User: The target is a DUF1795 domain-containing protein from Amycolatopsis, possibly just one domain of it. How does this 70-residue minibinder sit on it?

Target: MNTTVPLEFIVPTGWVQVAADTVGAPEGSAVLLDAATRGSGFTTNITVGGEEEPAGRRLADVADDVLRDLEAAATDVVADGRDVLEDPDGQEGLVQQVRLTAEIDGARYRLVQSQVFRPLPGAVLRIVLTATEDRFPVLVKDFEAFVGTVRQRR

Starting design: MKEIKYKSKNGNILRVRYKIKDGMASIIVFHEGKDKEHKFKIPFKNEKQLKFKIFSIVARFYYSFLEFSN

Here is the predicted structure of the unmutated complex.
Amino acid sequence: MNTTVPLEFIVPTGWVQVAADTVGAPEGSAVLLDAATRGSGFTTNITVGGEEEPAGRRLADVADDVLRDLEAAATDVVADGRDVLEDPDGQEGLVQQVRLTAEIDGARYRLVQSQVFRPLPGAVLRIVLTATEDRFPVLVKDFEAFVGTVRQRR
Amino acid sequence: MKEIKYKSKNGNILRVRYKIKDGMASIIVFHEGKDKEHKFKIPFKNEKQLKFKIFSIVARFYYSFLEFSN
């Protein structure tokens, strides 16, 4: 059973939200684009969504699954580590940083992801920043602030 | 075999074809107009999760193909 969790958040200055169905994203997902990077070859993006998880799944298990899927899809995936993240309600979340390389239209992009996982009733909230290696350091603080604005509506 | 098409900002088309067997999806990603393809397999629990996984991979590697005019 797919769980579509209604979410709300504050779109950061300089970012735009696009309709998920126009970019092929699953129902209930949100996609935010860093407007300054549009047209540069790789558009920096944030994806937000809740994914149904059975009772008893730990956040680390979900993060392992995500890493395994990335490693299956690419050959240059490097996991930089994990840390514990406390959400606004004091519940324990998890952040995972991953480096990878993408080839898009004949150009190679070195990318860094910050993947945030938080518990929700019957689901795990996934918030993922994907940026080029040179952009990631200047965005990480703004991303952390954005993550703090994401919450379940109602 | 099922297929998802993504159109880039520049009008190029990324095609994602996949088939399902025994809880695994065999995925092939094609860039329209290019000969090179990318193949991989991932596990999934249901079709909604599979579409989420496919989108997650495409967004990370091929975002220029997710951008449509609006």

Reply: No design here has been made or assayed; structures and binding effects alike are predicted. The binder leads with its helix: F52 and F55 lie around target P26, F61 rests on target L70, L100 and A102, and K53 forms a salt bridge with target D69. Its fourth strand runs along the target helix bearing D69 and A73, and its tail reaches target V23, L33 and R38.

User: What happens with binder mutations H to Q at position 38 and I to A at position 42?

Reply: On the fourth strand, H38 hydrogen-bonds to target A73's backbone and I42 touches target D69. Predicted binding is weaker, with no reliable placement. Lost support along the strand may be responsible.

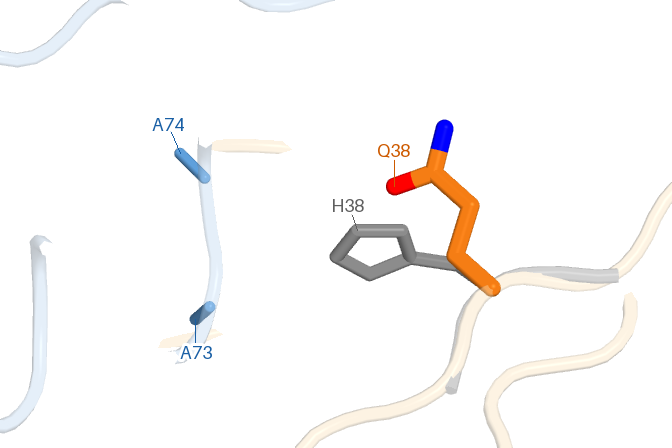
H to Q at position 38, overlaid on the earlier pose, with the old side chain gray, the new orange, and target A73 and A74 blue. Each close-up shows one of several predicted models, with close polar atoms joined by dashes; the text counts only contacts that most of the models share.

User: And F to Q at position 52 with K to H at position 53?

Reply: In the helix, F52 contacts target P26, E51 and R126, while K53 pairs with target D69. This candidate is a predicted loss, and its position is uncertain. Removing both aromatic packing and a salt bridge plausibly loosens the helix's hold.

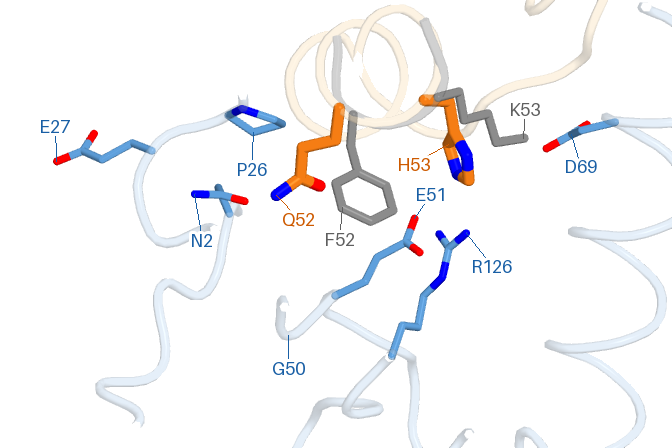
F to Q at position 52 and K to H at position 53, overlaid on the earlier pose near target P26, E51 and D69.

User: What about F to R at position 40 and F to Q at position 61?

Reply: Strand residue F40 covers target A72 and A73; helix residue F61 meets target L70, L100 and A102. The pair is predicted to be damaging and yields no dependable pose. Polar side chains probably suit this hydrophobic surface poorly. The starting design stays.

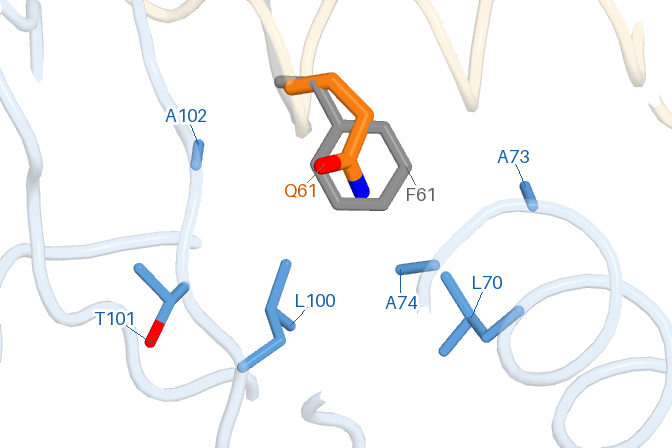
F to Q at position 61, overlaid on the earlier pose near target L70, L100 and A102.

User: How about K to E at position 9 and Y to G at position 63?

Reply: Both are in loops: K9 has no stable partner, and Y63 leans on target L33. Predicted binding is improved, making this the best design so far. E9 grazes target R38 and G39, and G63 skims target F42, T43 and N45. Binder A59 gains a backbone hydrogen bond to target N45. Removing the bulky ring may let the tail settle closer, though neither mutation is isolated.

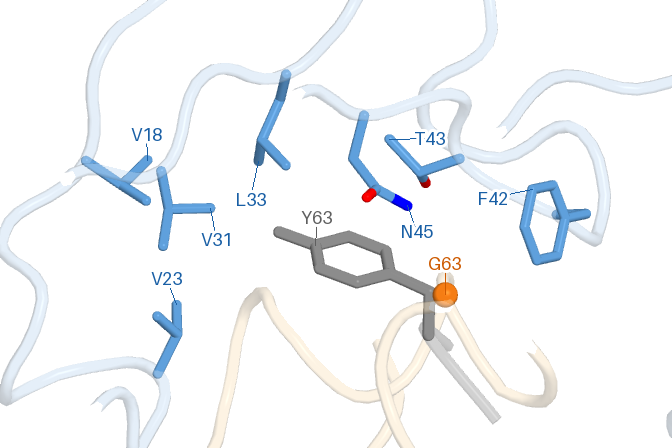
Y to G at position 63, near target L33, F42, T43 and N45.

User: From there, A to I at position 59 and N to D at position 70?

Reply: Helix residue A59 makes that backbone bond, and terminal N70 brushes target T22. Predicted binding is essentially unchanged, so neither is kept. I59 fits against target V31, N45 and T47, while D70 has no lasting contact. Packing lost elsewhere may offset the addition.

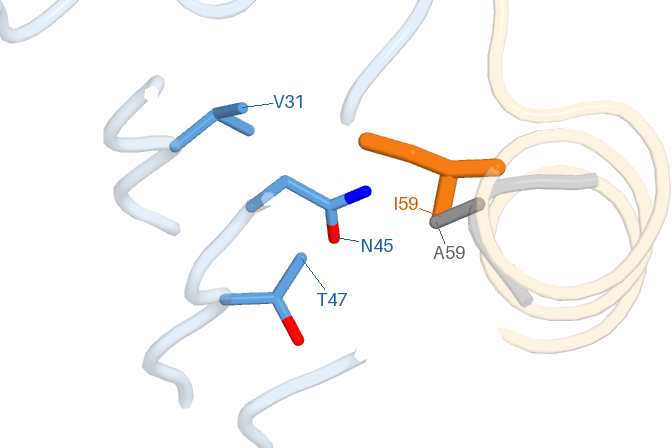
A to I at position 59, beside target V31, N45 and T47.

User: What of F to L at position 52 and F to Y at position 55?

Reply: Here F52 touches target P26 and R126, and F55 spans target V23, A25, P26, V31 and T47. These helix mutations are expected to reduce affinity. L52 reaches target P26 and E51; Y55 loses target P26 and T47. The smaller leucine, or a hydroxyl in a largely nonpolar patch, could be the cause.

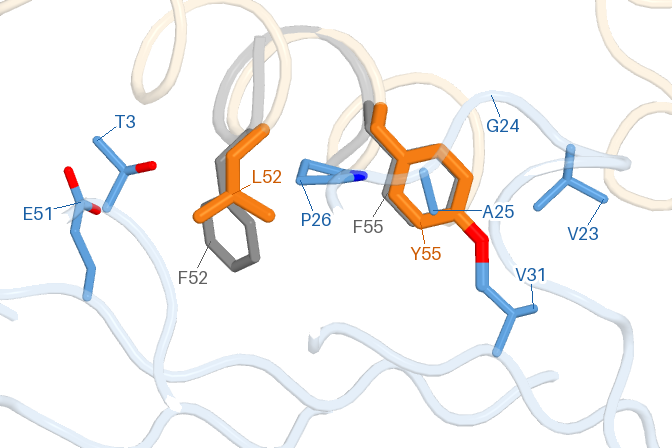
F to L at position 52 and F to Y at position 55, near target P26, V31 and E51.

User: And K to S at position 48 with Q to T at position 49?

Reply: Early in the helix, K48 grazes target E52 and Q49 hydrogen-bonds to target E51. Predicted binding is reduced. S48 touches target M1, while T49 only skims target N2 and E51. Threonine may be too short to keep the hydrogen bond.

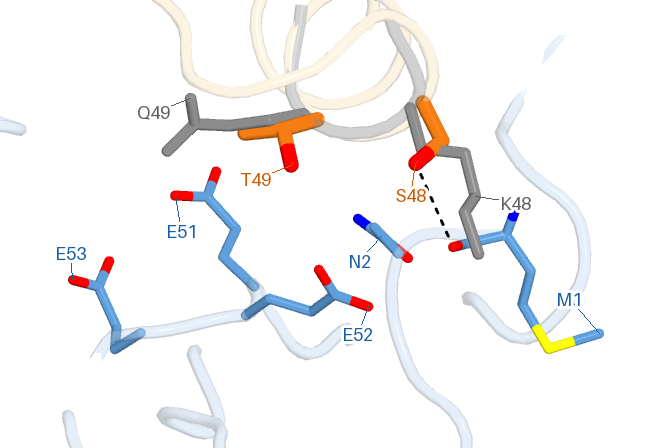
K to S at position 48 and Q to T at position 49, near target M1, N2 and E51.

User: How do Y to N at position 6 and E to F at position 9 fare?

Reply: First-strand Y6 lightly contacts target V23 and G24, as loop residue E9 does target R38 and G39. The result is a predicted loss. N6 meets target V23 and F9 meets target L33, but binder E67 loses its L33 contact and its salt bridge to target R38. The new ring may displace the tail.

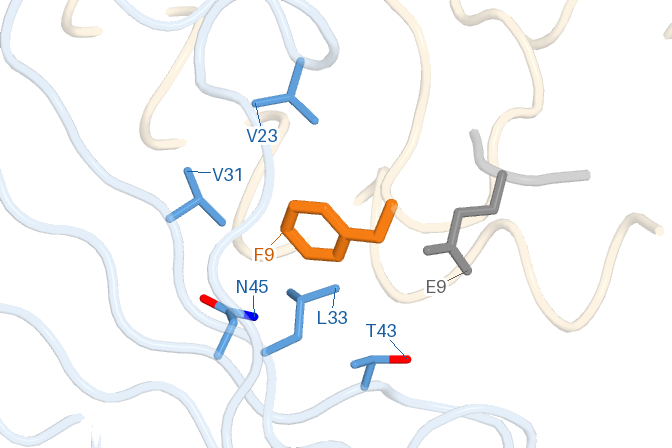
E to F at position 9, near target V31 and L33, with the old binder overlaid on the new pose.

User: What about K to D at position 48 and F to M at position 55?

Reply: K48 sits just at target E52, and F55 covers the patch around target V31. The pair is predicted to be tolerated, without gain, and is not adopted. D48 touches target P26, and M55 retains target V23, A25, V31 and T47, suggesting that a flexible hydrophobic chain can replace the ring.

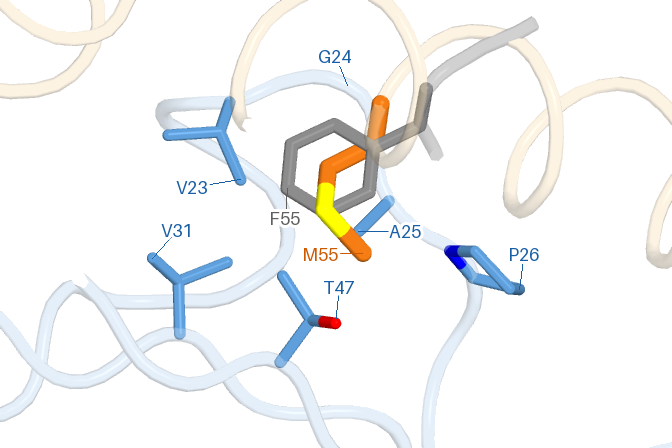
F to M at position 55, among target V23, A25, V31 and T47.

User: And K to W at position 51 with G to S at position 63?

Reply: Helix residue K51 scarcely reaches target P26, and loop residue G63 skims target F42, T43 and N45. This is a large predicted gain and becomes the best design so far. W51 lies against target P26 and hydrogen-bonds to target G24's backbone. S63 hydrogen-bonds to target N45 and the backbone of target T43. Both add packing and polar bonds where contact was faint, so either or both may contribute.

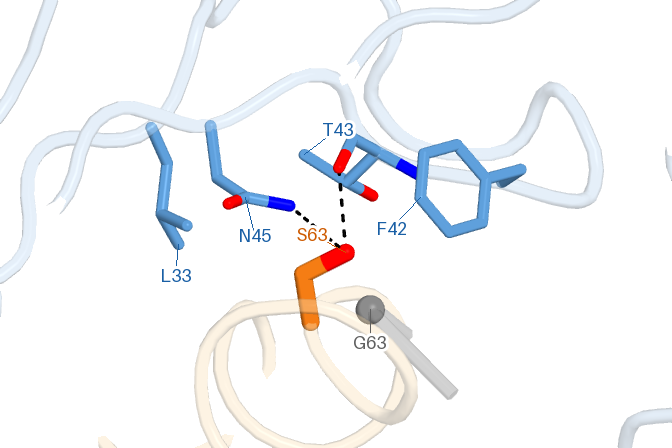
G to S at position 63, beside target F42, T43 and N45.

User: On that design, K to L at position 34 and K to P at position 41?

Reply: Loop residue K34 rests on target D105, and strand residue K41 brushes target A72. Predicted binding is weaker. The replacements keep those contacts, but binder H38 loses its bond to target A73, and binder F40 leaves target A72. Proline, lacking a backbone NH, may distort the strand.

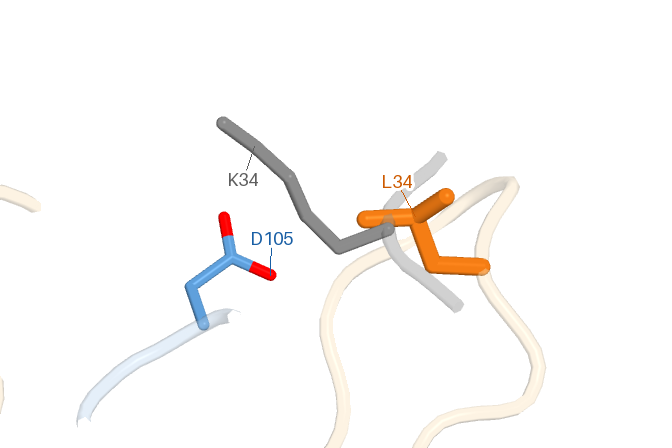
K to L at position 34, beside target D105.

User: What of K to Y at position 48 and S to Q at position 69?

Reply: K48 now hydrogen-bonds to target M1's backbone, and tail residue S69 touches target T22. Predicted binding stays about level, and neither is carried forward. Y48 meets target N2 and Q69 meets target V23, apparently an even trade of peripheral contacts.

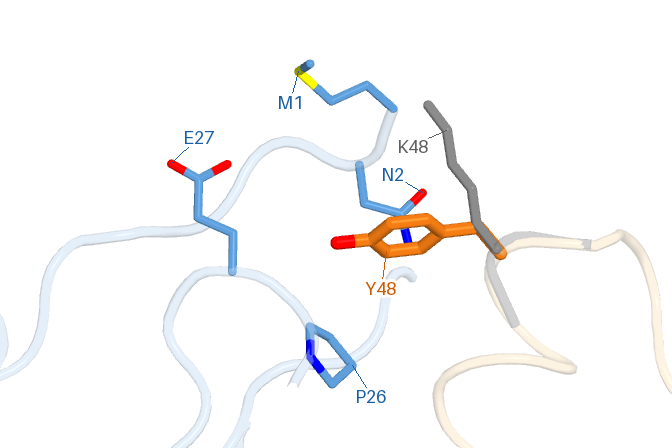
K to Y at position 48, near target M1 and N2.

User: And S to R at position 69 with N to Q at position 70?

Reply: At the tail's tip, S69 contacts target T22 and N70 grazes target A19. Predicted binding is much weaker, with no trustworthy placement. Those modest contacts do not explain so large a loss.

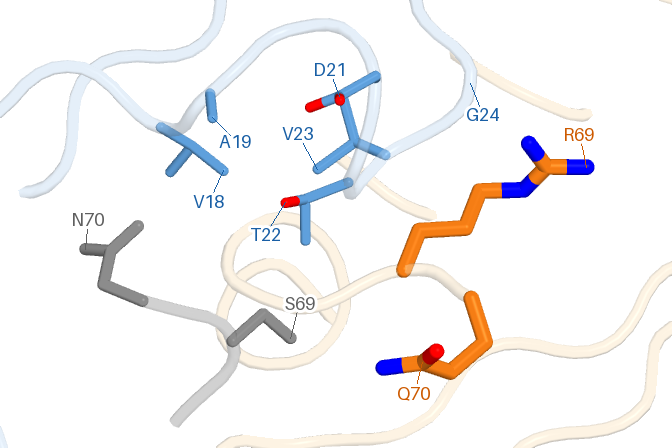
S to R at position 69 and N to Q at position 70, overlaid on the earlier pose near target A19 and T22.

User: How about L to S at position 66, again with N to Q at position 70?

Reply: Tail residue L66 sits against target V23, with N70 near target A19. This candidate is predicted to be damaging. Neither replacement holds a contact, and the binder shifts, its S8 and N10 hydrogen-bonding to target D105. Losing a hydrophobic anchor is a plausible cause, but Q70 appears in both losing tail candidates and may share the blame.

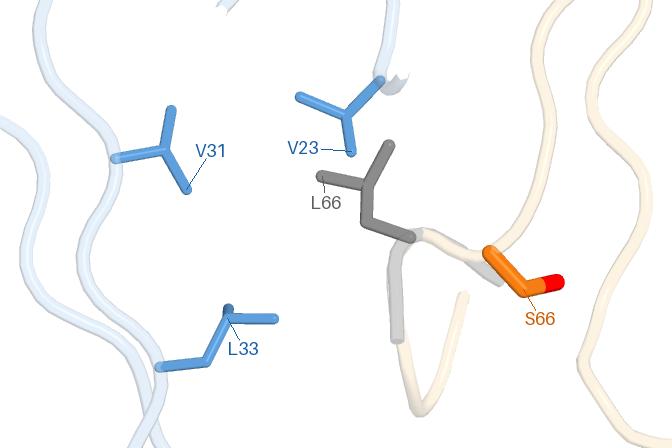
L to S at position 66, near target V23, V31 and L33.

User: What happens with N to Q at position 12 and R to T at position 60?

Reply: Second-strand N12 has no regular partner. Helix residue R60 hydrogen-bonds to target T47 and, through its backbone, target N45, and touches target V128. The pair is expected to enhance affinity, giving a new best design so far. Q12 brushes target D105, T60 hydrogen-bonds to target Q113, and binder K34 gains a salt bridge to target D105. A short, neutral side chain may be easier to bury than arginine, though the mutations' effects cannot be separated.

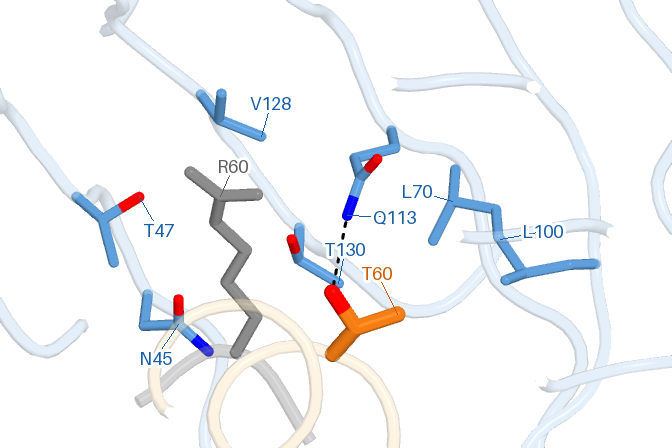
R to T at position 60, among target N45, T47, Q113 and V128.

User: And F to L at position 61 with E to L at position 67?

Reply: F61 covers target L70, A73, A74, L100 and A102; tail residue E67 touches target R38 and hydrogen-bonds to target T43. Predicted binding is about the same, so neither is retained. L61 keeps the alanine contacts, and L67 just reaches target V23 and T22. Leucine seems to preserve enough hydrophobic packing, perhaps helped by binder I57 meeting target A73.

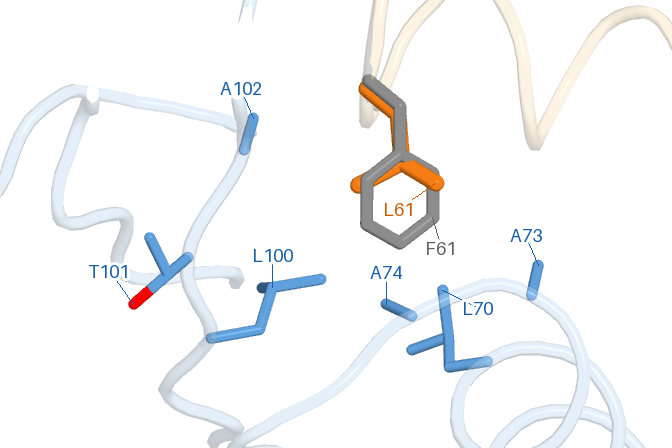
F to L at position 61, near target L70, A73, L100 and A102.

User: Which design is best overall, and what does this target want?

Reply: The best carries K to E at position 9, N to Q at position 12, K to W at position 51, R to T at position 60 and, by way of glycine, Y to S at position 63. Its predicted binding is far stronger than the starting design's, with a confidently modelled interface.

Final design: MKEIKYKSENGQILRVRYKIKDGMASIIVFHEGKDKEHKFKIPFKNEKQLWFKIFSIVATFYSSFLEFSN

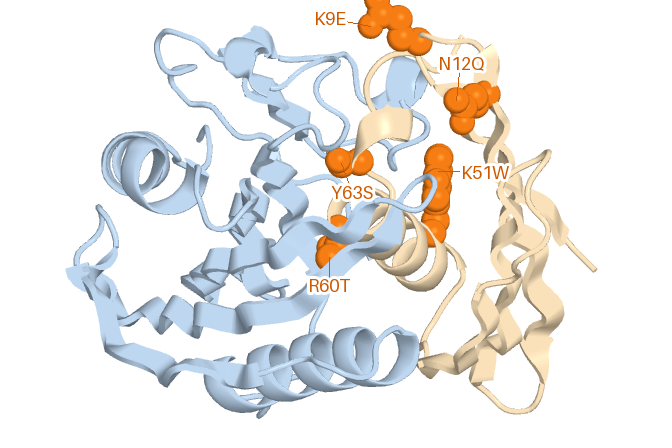
The final complex, with the target pale blue, the binder pale orange, and side chains that differ from the start as orange spheres.

Because mutations come in pairs, individual roles are inferred. The predictions favor a binder helix that covers two largely hydrophobic patches. Around target P26 and V31, that means binder W51, F52, and phenylalanine or methionine at 55. Around target A73 and A102, it means phenylalanine or leucine at binder 61, supported by F40 on an intact fourth strand.

Near target Q113 and T43, the predictions favor small hydrogen-bonding side chains, binder T60 and S63, over arginine and tyrosine. They also favor keeping binder Q49 beside target E51, binder K53 and K34 paired with target D69 and D105, and hydrophobic L66 in the tail.

They argue against polar replacements for the binder's hydrophobic anchors, losing the ring at 52, proline in the fourth strand, and glutamine at 70, especially alongside arginine at 69.